The target is the beta subunit of a bacterial ring-hydroxylating dioxygenase.

Target sequence: MVSDPLLRQISDFIHHEARLCDESRYAEWEALWTEDGHYWVPRSDGLDPEKQVSHINDNRRRIHTRIAQLLTGTRHSQTPPSPMRRVVSGIVVEAIDGNDYVVGSNFILLELAIQSTRDVHVWGGRITHRLRQAGDGWLMAAKKVVLVDGDEPIPNISFLI

Starting binder: SEDEELQKYQKLLMDLAKKELEKAGLDFEYYEQNVFNFILKQMDDFMDNYSDDYKDFYNYFLKTILGNFVENFLKYLQ

Predicted complex (target, then binder):
């Protein structure tokens, strides 16, 4: 069981991370990651990433390259960047591993495909964050996003989900 | 700087991939993220096995990957 002040810190980090994603604040979002960071959007929960291609499966070097590419402003699928707003709820600390906190949450995201169809896409699913205490703050060691329809033909995830 | 060099080569690689998809009649905007993920995997594998220099990967891409880009990309998607 975590204390109320600690749960508030964890929740504040998660909501901050979500806002950086919504606002496409790429450099600030990258700064949240640990050196052993893992950003993963599998097609379905529990699959071996060595056996099935994920929507996103980045180690720290790949995170850096992805952010560098996004910062060029030349990605067609984010020119202009999609207007986005997400709600994150159901934040639960599921495990504690030393200084790492495994935190589950749910999200719903409205994304306007302004650069193409101008449809509002609804994205939703479960997020698992691995958050690491670092000094008097927090870093993100892992973010796993399992979409409700992740194993269906879904649109490109060309933004920070 | 290193970040500026990375951004330069990422743009060049994506431009080359765009041309290959267009020659094959494929919609680059539809495949853009998949193309990026494929190239990212190739770069990551190259850096693990050979060199972490972005220019070295770009030259490797030109010589080894680009010639069969669409065929290998479509296999990657499967």
């Amino acid at each position: 069981m975590v204390s109320d002040p600690l749960l508030r810190q964890i929740s504040d980090f998660i909501h901050h991370e979500a806002r950086l994603c919504d606002e496409s604040r790429y450099a600030e979002w990258e700064a949240l990651w640990t050196e052993d960071g893992h950003y993963w959007v599998p097609r379905s929960d529990g699959l071996d990433p060595e056996k099935q291609v994920s929507h996103i499966n980045d180690n720290r070097r790949r995170i850096h390259t992805r952010i560098a590419q996004l910062l060029t402003g030349t990605r067609h699928s984010q020119t202009p960047p999609s207007p986005m707003r997400r709600v994150v709820s159901g934040i639960v600390v599921e495990a504690i591993d030393g200084n790492d906190y495994v935190v589950g949450s749910n999200f719903i995201l409205l994304e306007l495909a302004i650069q193409s169809t101008r449809d509002v896409h609804v994205w939703g699913g479960r997020i698992t964050h691995r958050l690491r205490q670092a000094g008097d703050g927090w870093l993100m060691a892992a973010k796993k996003v399992v979409l409700v329809d992740g194993d269906e033909p879904i649109p490109n995830i060309s933004f920070l989900i | 700087s290193e970040d500026e060099e990375l951004q330069k080569y990422q743009k060049l690689l994506m431009d080359l991939a765009k041309k290959e998809l267009e020659k094959a009649g494929l919609d680059f905007e539809y495949y853009e993220q998949n193309v990026f993920n494929f190239i990212l995997k190739q770069m990551d594998d190259f850096m693990d096995n050979y060199s972490d220099d972005y220019k070295d990967f770009y030259n490797y891409f030109l010589k080894t990957i680009l010639g069969n880009f669409v065929e290998n990309f479509l296999k990657y998607l499967q």

All structures and binding effects here are computed, not measured.

## Mutant 1: D3E

Q: Is predicted binding lower or higher after D3E?

A: Lower, so the starting binder remains the reference, our best design so far. Asp3, in binder helix 1, hydrogen-bonds to the target's His64, which Glu3 hardly reaches. The charge is unchanged, so the extra length probably misplaces the carboxylate.

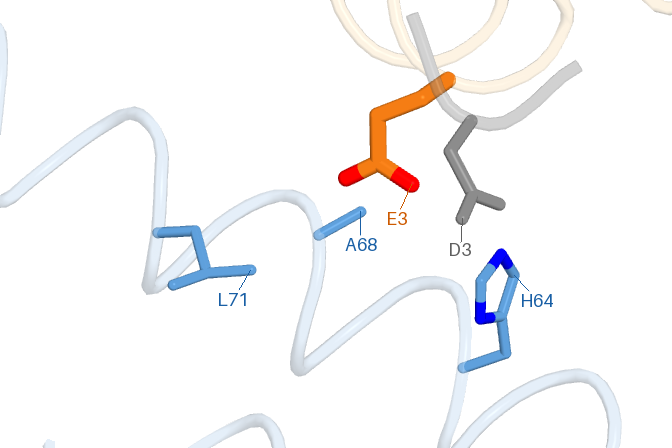
D3E near His64, Ala68 and Leu71, with the old side chain gray, the new one orange and target residues blue. Throughout, dashed lines are the polar contacts of just the one model drawn; only those that persist from model to model count as bonds in the text.

## Mutant 2: E29L and E32N

Q: Up, down, or flat: predicted binding after E29L and E32N?

A: Far down. In the reference, both helix 2 glutamates rest against the target's His76, and Glu32 also touches Arg75 and hydrogen-bonds to Ser77 and the loop's backbone. The mutant has no reliable docked position, and either mutation could be responsible.

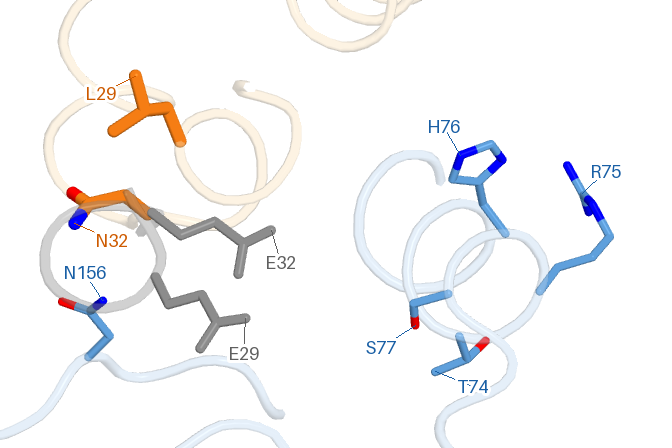
E29L and E32N beside the target's Arg75, His76 and Ser77.

## Mutant 3: Q10Y and K18N

Q: Do Q10Y and K18N tighten or loosen the modelled complex?

A: They loosen it. In helix 1, Tyr10 keeps glutamine's contact with the target's Thr65 and adds Gln69, but Asn18 gives up lysine's contact with His76. The binder's Leu6 also leaves target Ala68, perhaps displaced by the bulky ring.

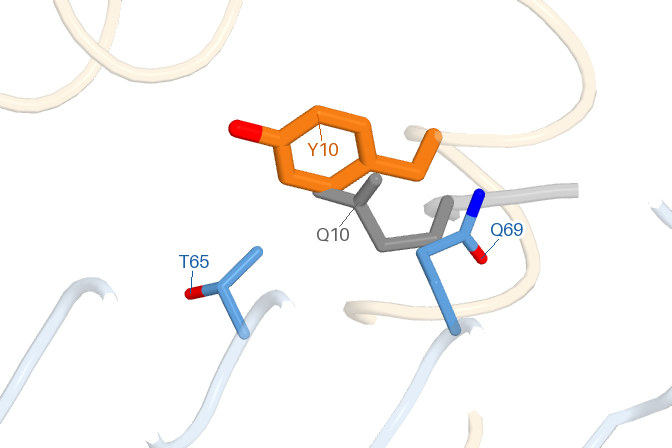
Q10Y beside the target's Thr65 and Gln69.

## Mutant 4: F36L

Q: Does F36L give the target a stronger predicted partner than the reference?

A: Yes, much stronger, and it becomes the reference. Phe36, in helix 2, lies against the target's Thr65, Arg66 and Gln69; leucine lets go of Thr65. Meanwhile, the binder's Gln10 hydrogen-bonds to Gln69, Leu40 reaches Arg66 and Met43 reaches Arg61. A smaller hydrophobic side chain may let its neighbours settle against this target helix.

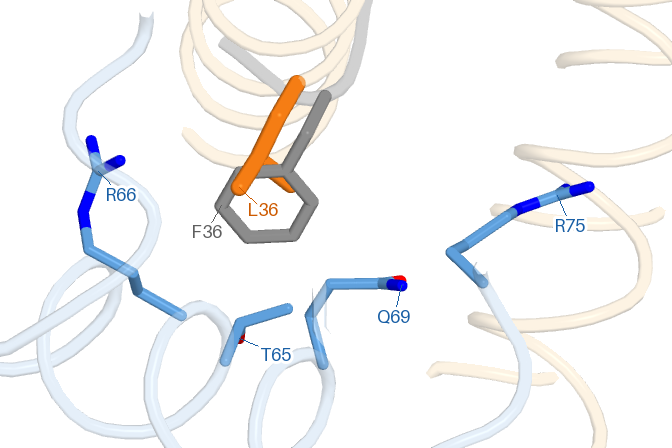
F36L with the target's Thr65, Arg66 and Gln69.

## Mutant 5: L40M

Q: Is the L40M mutant worth pursuing for binding?

A: No, it is predicted to bind worse. Methionine covers the same target residues as leucine: Arg62, Thr65 and Arg66. However, the binder's Gln10 loses its new hydrogen bond and Met43 leaves target Arg61, so the cost may lie in the surroundings.

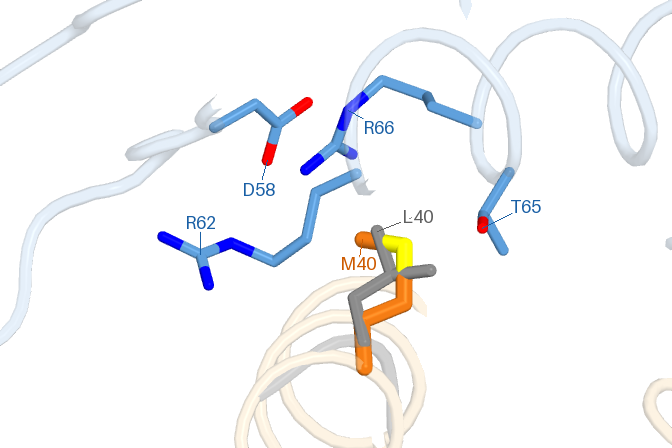
L40M against the target's Arg62, Thr65 and Arg66.

## Mutant 6: K18E and Q33N

Q: Good or bad for predicted binding: K18E with Q33N?

A: Good, and both are carried forward. Lys18 only grazes the target's like-charged Arg75, whereas Glu18 forms a salt bridge with it. In helix 2, the shorter Asn33 trades packing on target Asn156 and Ile157 for hydrogen bonds to Arg66 and the His55 backbone, keeping a backbone bond to Asn156. Either mutation could supply the gain.

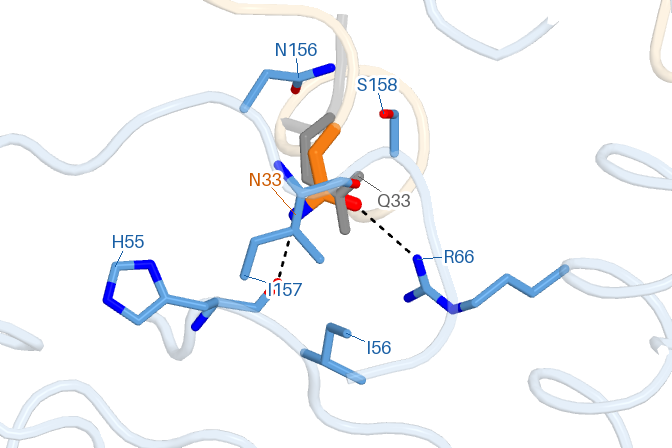
Q33N among the target's His55, Arg66, Asn156 and Ile157.

## Mutant 7: K41D

Q: Does K41D raise or lower computed binding?

A: It lowers it sharply. Lys41, in helix 2, touches the target's Arg62 despite their like charges, and aspartate makes a salt bridge there. But the binder's Leu36 loses target Arg66, and Leu40 loses Thr65. The new attraction may pull the helix out of its fit.

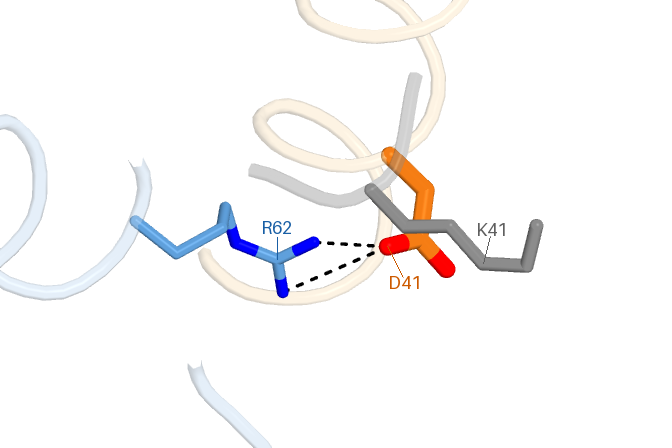
K41D next to the target's Arg62.

## Mutant 8: L36P

Q: After L36P, is modelled binding up, down, or flat?

A: Down, by a wide margin. Leu36 nestles against the target's Arg66 and Gln69, while the proline mutant yields no trustworthy complex. Proline lacks the backbone NH needed for helical hydrogen bonding, so it probably distorts helix 2.

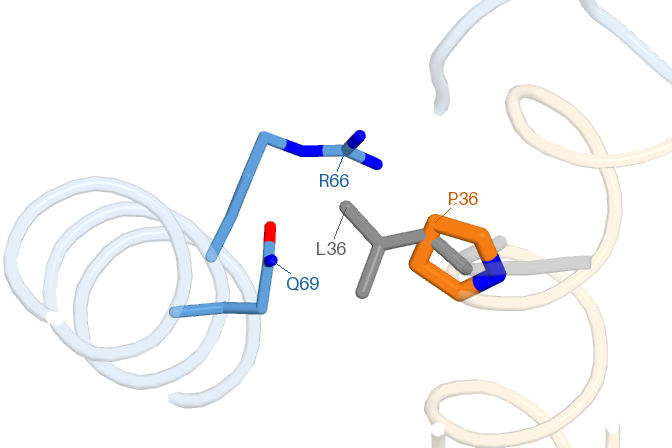
L36P by the target's Arg66 and Gln69.

## Mutant 9: L6Y and D15W

Q: In the computed complex, do L6Y and D15W tighten or loosen the grip?

A: They loosen it greatly, leaving the docking uncertain. In the reference's helix 1, Leu6 touches the target's Thr65 and Ala68, and Asp15 pairs with Arg75. Large rings could crowd either site, and tryptophan cannot form that salt bridge.

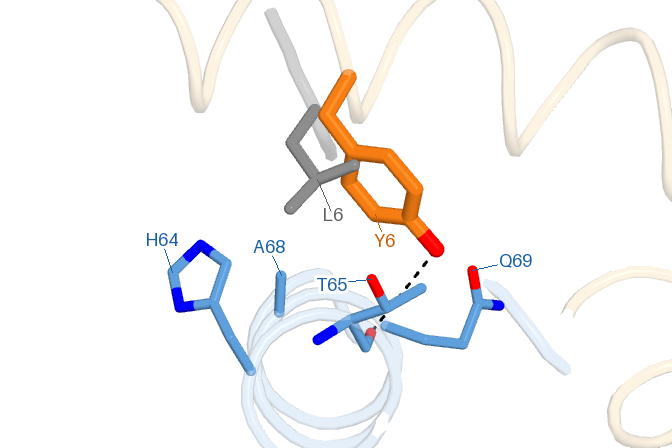
L6Y near the target's Thr65 and Ala68.

## Mutant 10: N33E

Q: Would you expect N33E to make a stronger partner for the target?

A: No, the prediction is a far weaker one. Glu33 forms salt bridges with the target's Arg66 and Arg75 but drops asparagine's hydrogen bond to the His55 backbone. The binder's Asp15 and Glu18 both lose Arg75, suggesting that the new acid draws it away from helix 1.

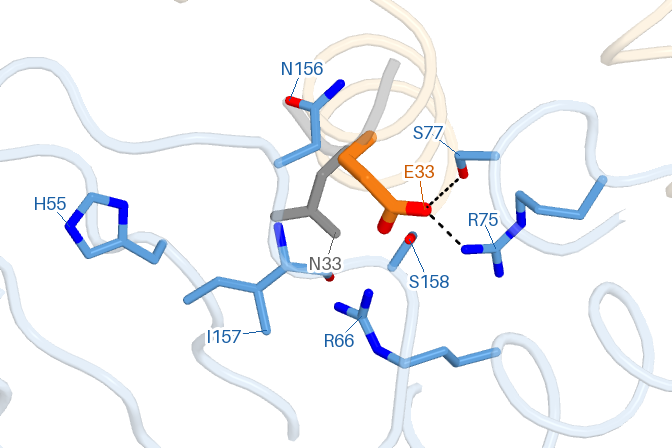
N33E with the target's His55, Arg66 and Arg75.

## Mutant 11: D48S and Y76L

Q: Are D48S and Y76L worth pursuing together?

A: No, predicted binding is far worse, with no dependable pose. In the reference, Asp48 of helix 2 pairs with the target's Arg61, and Tyr76 of helix 4 leans on Val53. Serine removes the charge and leucine the ring; their costs cannot be separated.

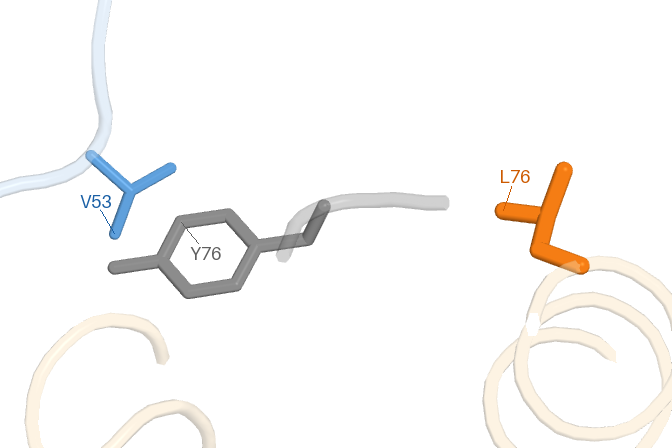
Y76L, overlaid on the reference pose, near the target's Val53.

## Mutant 12: F28Q and E32S

Q: Are F28Q and E32S good or bad for modelled binding?

A: Bad. The binder's Phe28 lies against the target's Arg75, while Gln28 finds no lasting contact. Ser32 preserves glutamate's hydrogen bond to target Ser77 but not its salt bridge to Arg75. Both mutations withdraw support from that arginine, a plausible cause.

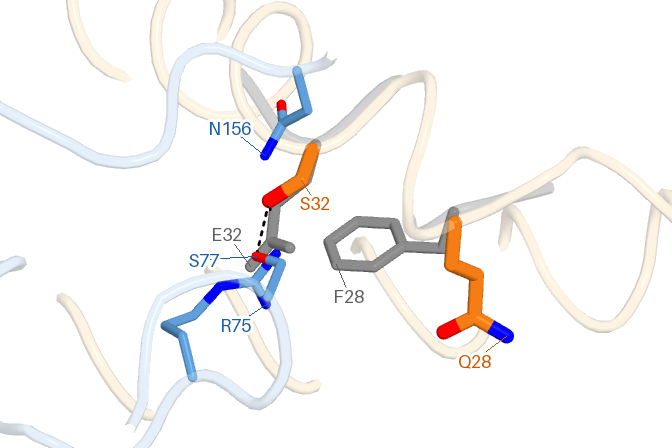
F28Q and E32S near the target's Arg75 and Ser77.

## Mutant 13: Y30H and N37H

Q: Is binding predicted to be lower or higher with Y30H and N37H?

A: Much lower, and the binder's placement becomes uncertain. In the reference's helix 2, Tyr30 only brushes the target, whereas Asn37 hydrogen-bonds to its Arg66 and His55 backbone. Histidine may not fit that polar site, though Y30H could also disturb the binder's fold.

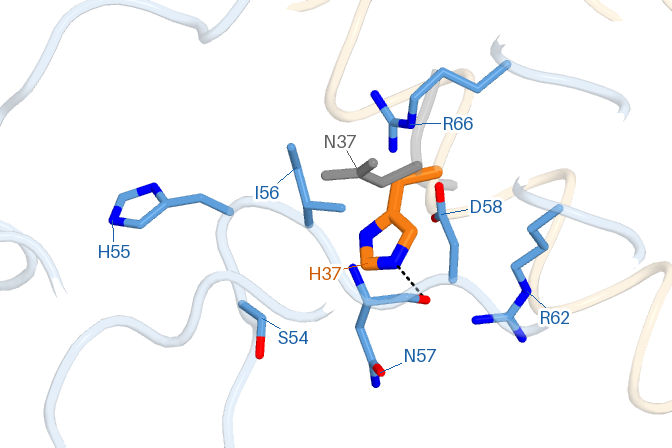
N37H by the target's His55 and Arg66.

## Mutant 14: M14D

Q: Up, down, or flat: computed binding after M14D?

A: Steeply down, with no convincing pose. The binder's Met14 scarcely meets the target's Gln69 and Arg75, so contacts do not explain this. Perhaps aspartate, charged and a poor helix former, unsettles helix 1.

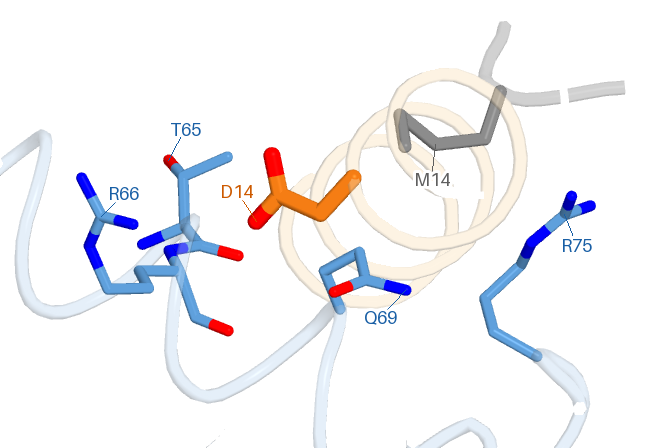
M14D, overlaid on the reference pose, near the target's Gln69 and Arg75.

## Mutant 15: D48L

Q: Does D48L tighten or loosen the predicted complex?

A: It loosens it considerably. Leucine cannot replace Asp48's salt bridge to the target's Arg61, and the binder's Asp44 also loses a backbone hydrogen bond to that arginine. This lone mutation suggests that the charge at 48 matters.

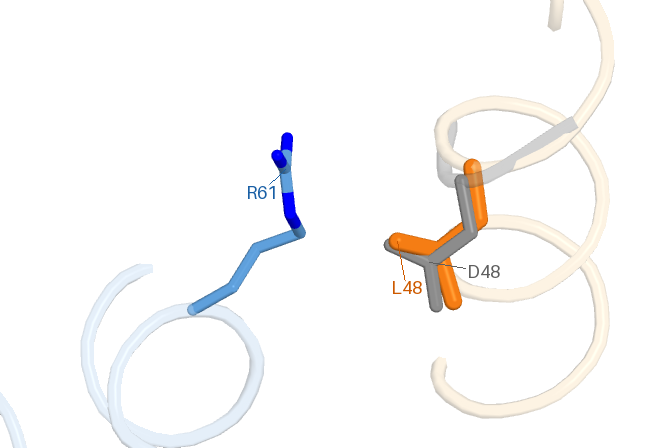
D48L beside the target's Arg61.

## Mutant 16: Q10L and L40M

Q: Do Q10L and L40M give the target a stronger partner in the model?

A: Yes, and the pair joins the reference. Leu10 keeps glutamine's contacts with the target's Thr65 and Gln69 and adds Ala68, a natural partner for a hydrophobic side chain. Met40 touches the same residues as leucine did. L40M alone lowered predicted binding earlier, which points toward Q10L, but the background has changed and Q10L is untested alone.

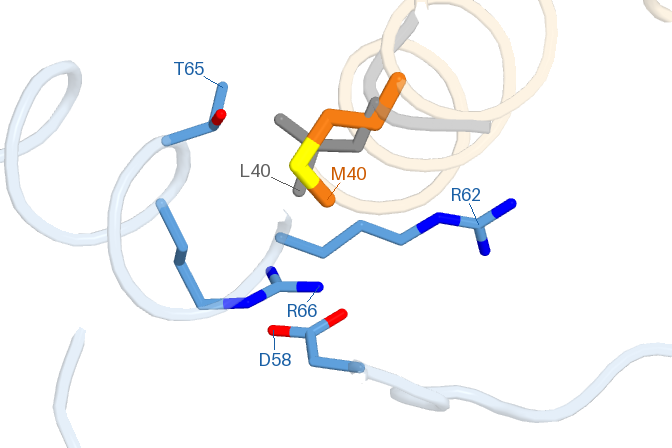
L40M with the target's Arg62, Thr65 and Arg66.

## Mutant 17: Y31M

Q: Is Y31M worth pursuing, going by the prediction?

A: No, modelled binding is worse. In helix 2, tyrosine and methionine alike only skim the target's Asn156, so the contacts offer no clear explanation.

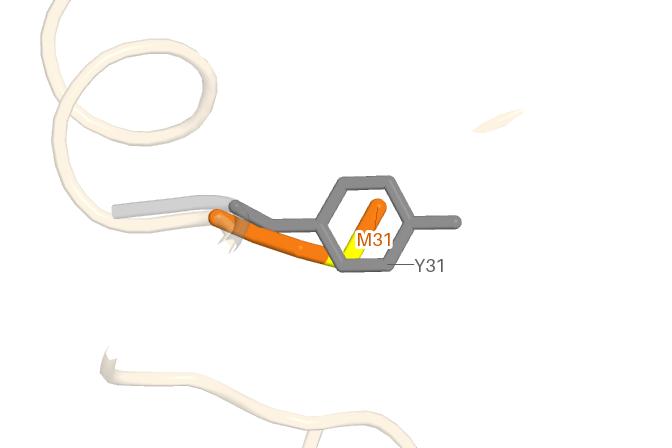
Y31M, with no target residue near enough to draw.

## Mutant 18: Q7E and D15M

Q: Good or bad for expected binding: Q7E with D15M?

A: Bad. The binder's Gln7 spans the target's Ala68, Leu71 and Thr72, but Glu7 retains only Thr72. Met15 forfeits aspartate's salt bridge to target Arg75. Either loss could weaken helix 1's hold.

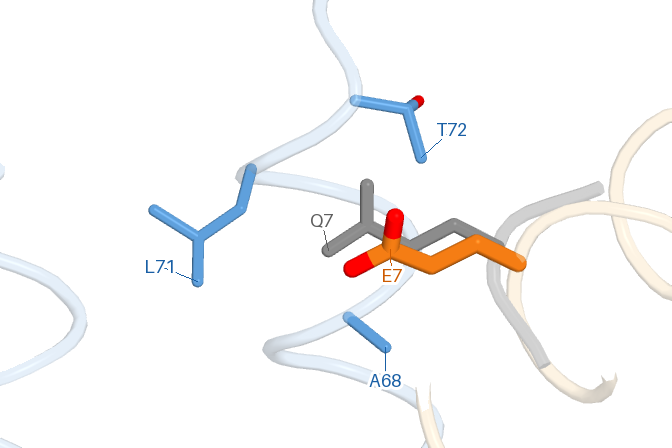
Q7E facing the target's Ala68, Leu71 and Thr72.

## Mutant 19: E29D

Q: Is predicted binding lower or higher after E29D?

A: Neither; it is essentially the same, and the reference stays. Both acids make only glancing contact with the target's His76 and Asn156, so length probably matters little here.

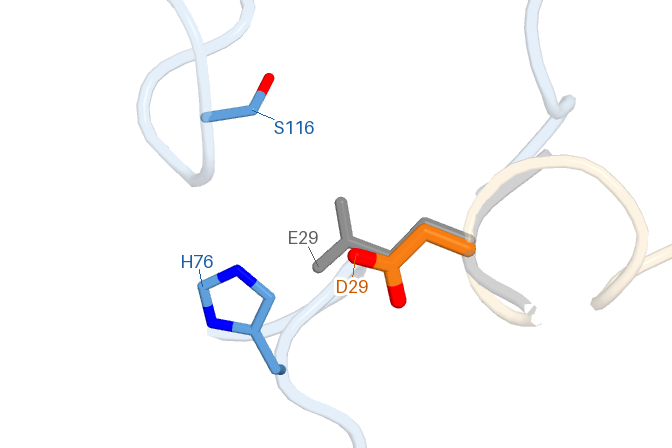
E29D near the target's His76 and Ser116.

## What the target wants

The best design is mutant 16, which carries Q10L, K18E, Q33N, F36L and L40M and is predicted to bind far better than the start.

Final binder: SEDEELQKYLKLLMDLAEKELEKAGLDFEYYENNVLNFIMKQMDDFMDNYSDDYKDFYNYFLKTILGNFVENFLKYLQ

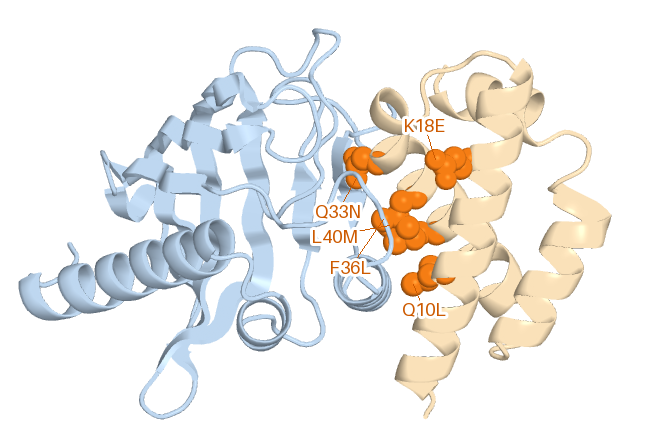
The final complex, with the target pale blue, the binder pale orange and the mutated side chains as orange spheres.

The predictions favor moderately sized hydrophobic side chains against the target helix running from Arg61 to Thr72. Leucine at binder position 36 has the clearest support, accompanied by leucines at 6 and 10 and, in this background, methionine at 40. The binder's Asp3 and Gln7 line the same helix.

Around that patch, the favored design pairs acids with target arginines: binder Asp44 with Arg61 and Arg62, Asp48 with Arg61, and Asp15, Glu18 and Glu32 with Arg75. Neutral asparagines at 33 and 37 hydrogen-bond to the target's Arg66 and His55 backbone.

The predictions argue against proline or phenylalanine at 36, removing the charge at 48, and replacing Met14 or Tyr31 simply because they make little contact. They also disfavor new acids at 14, 33 and 41: an added salt bridge can come at the expense of the contacts around it.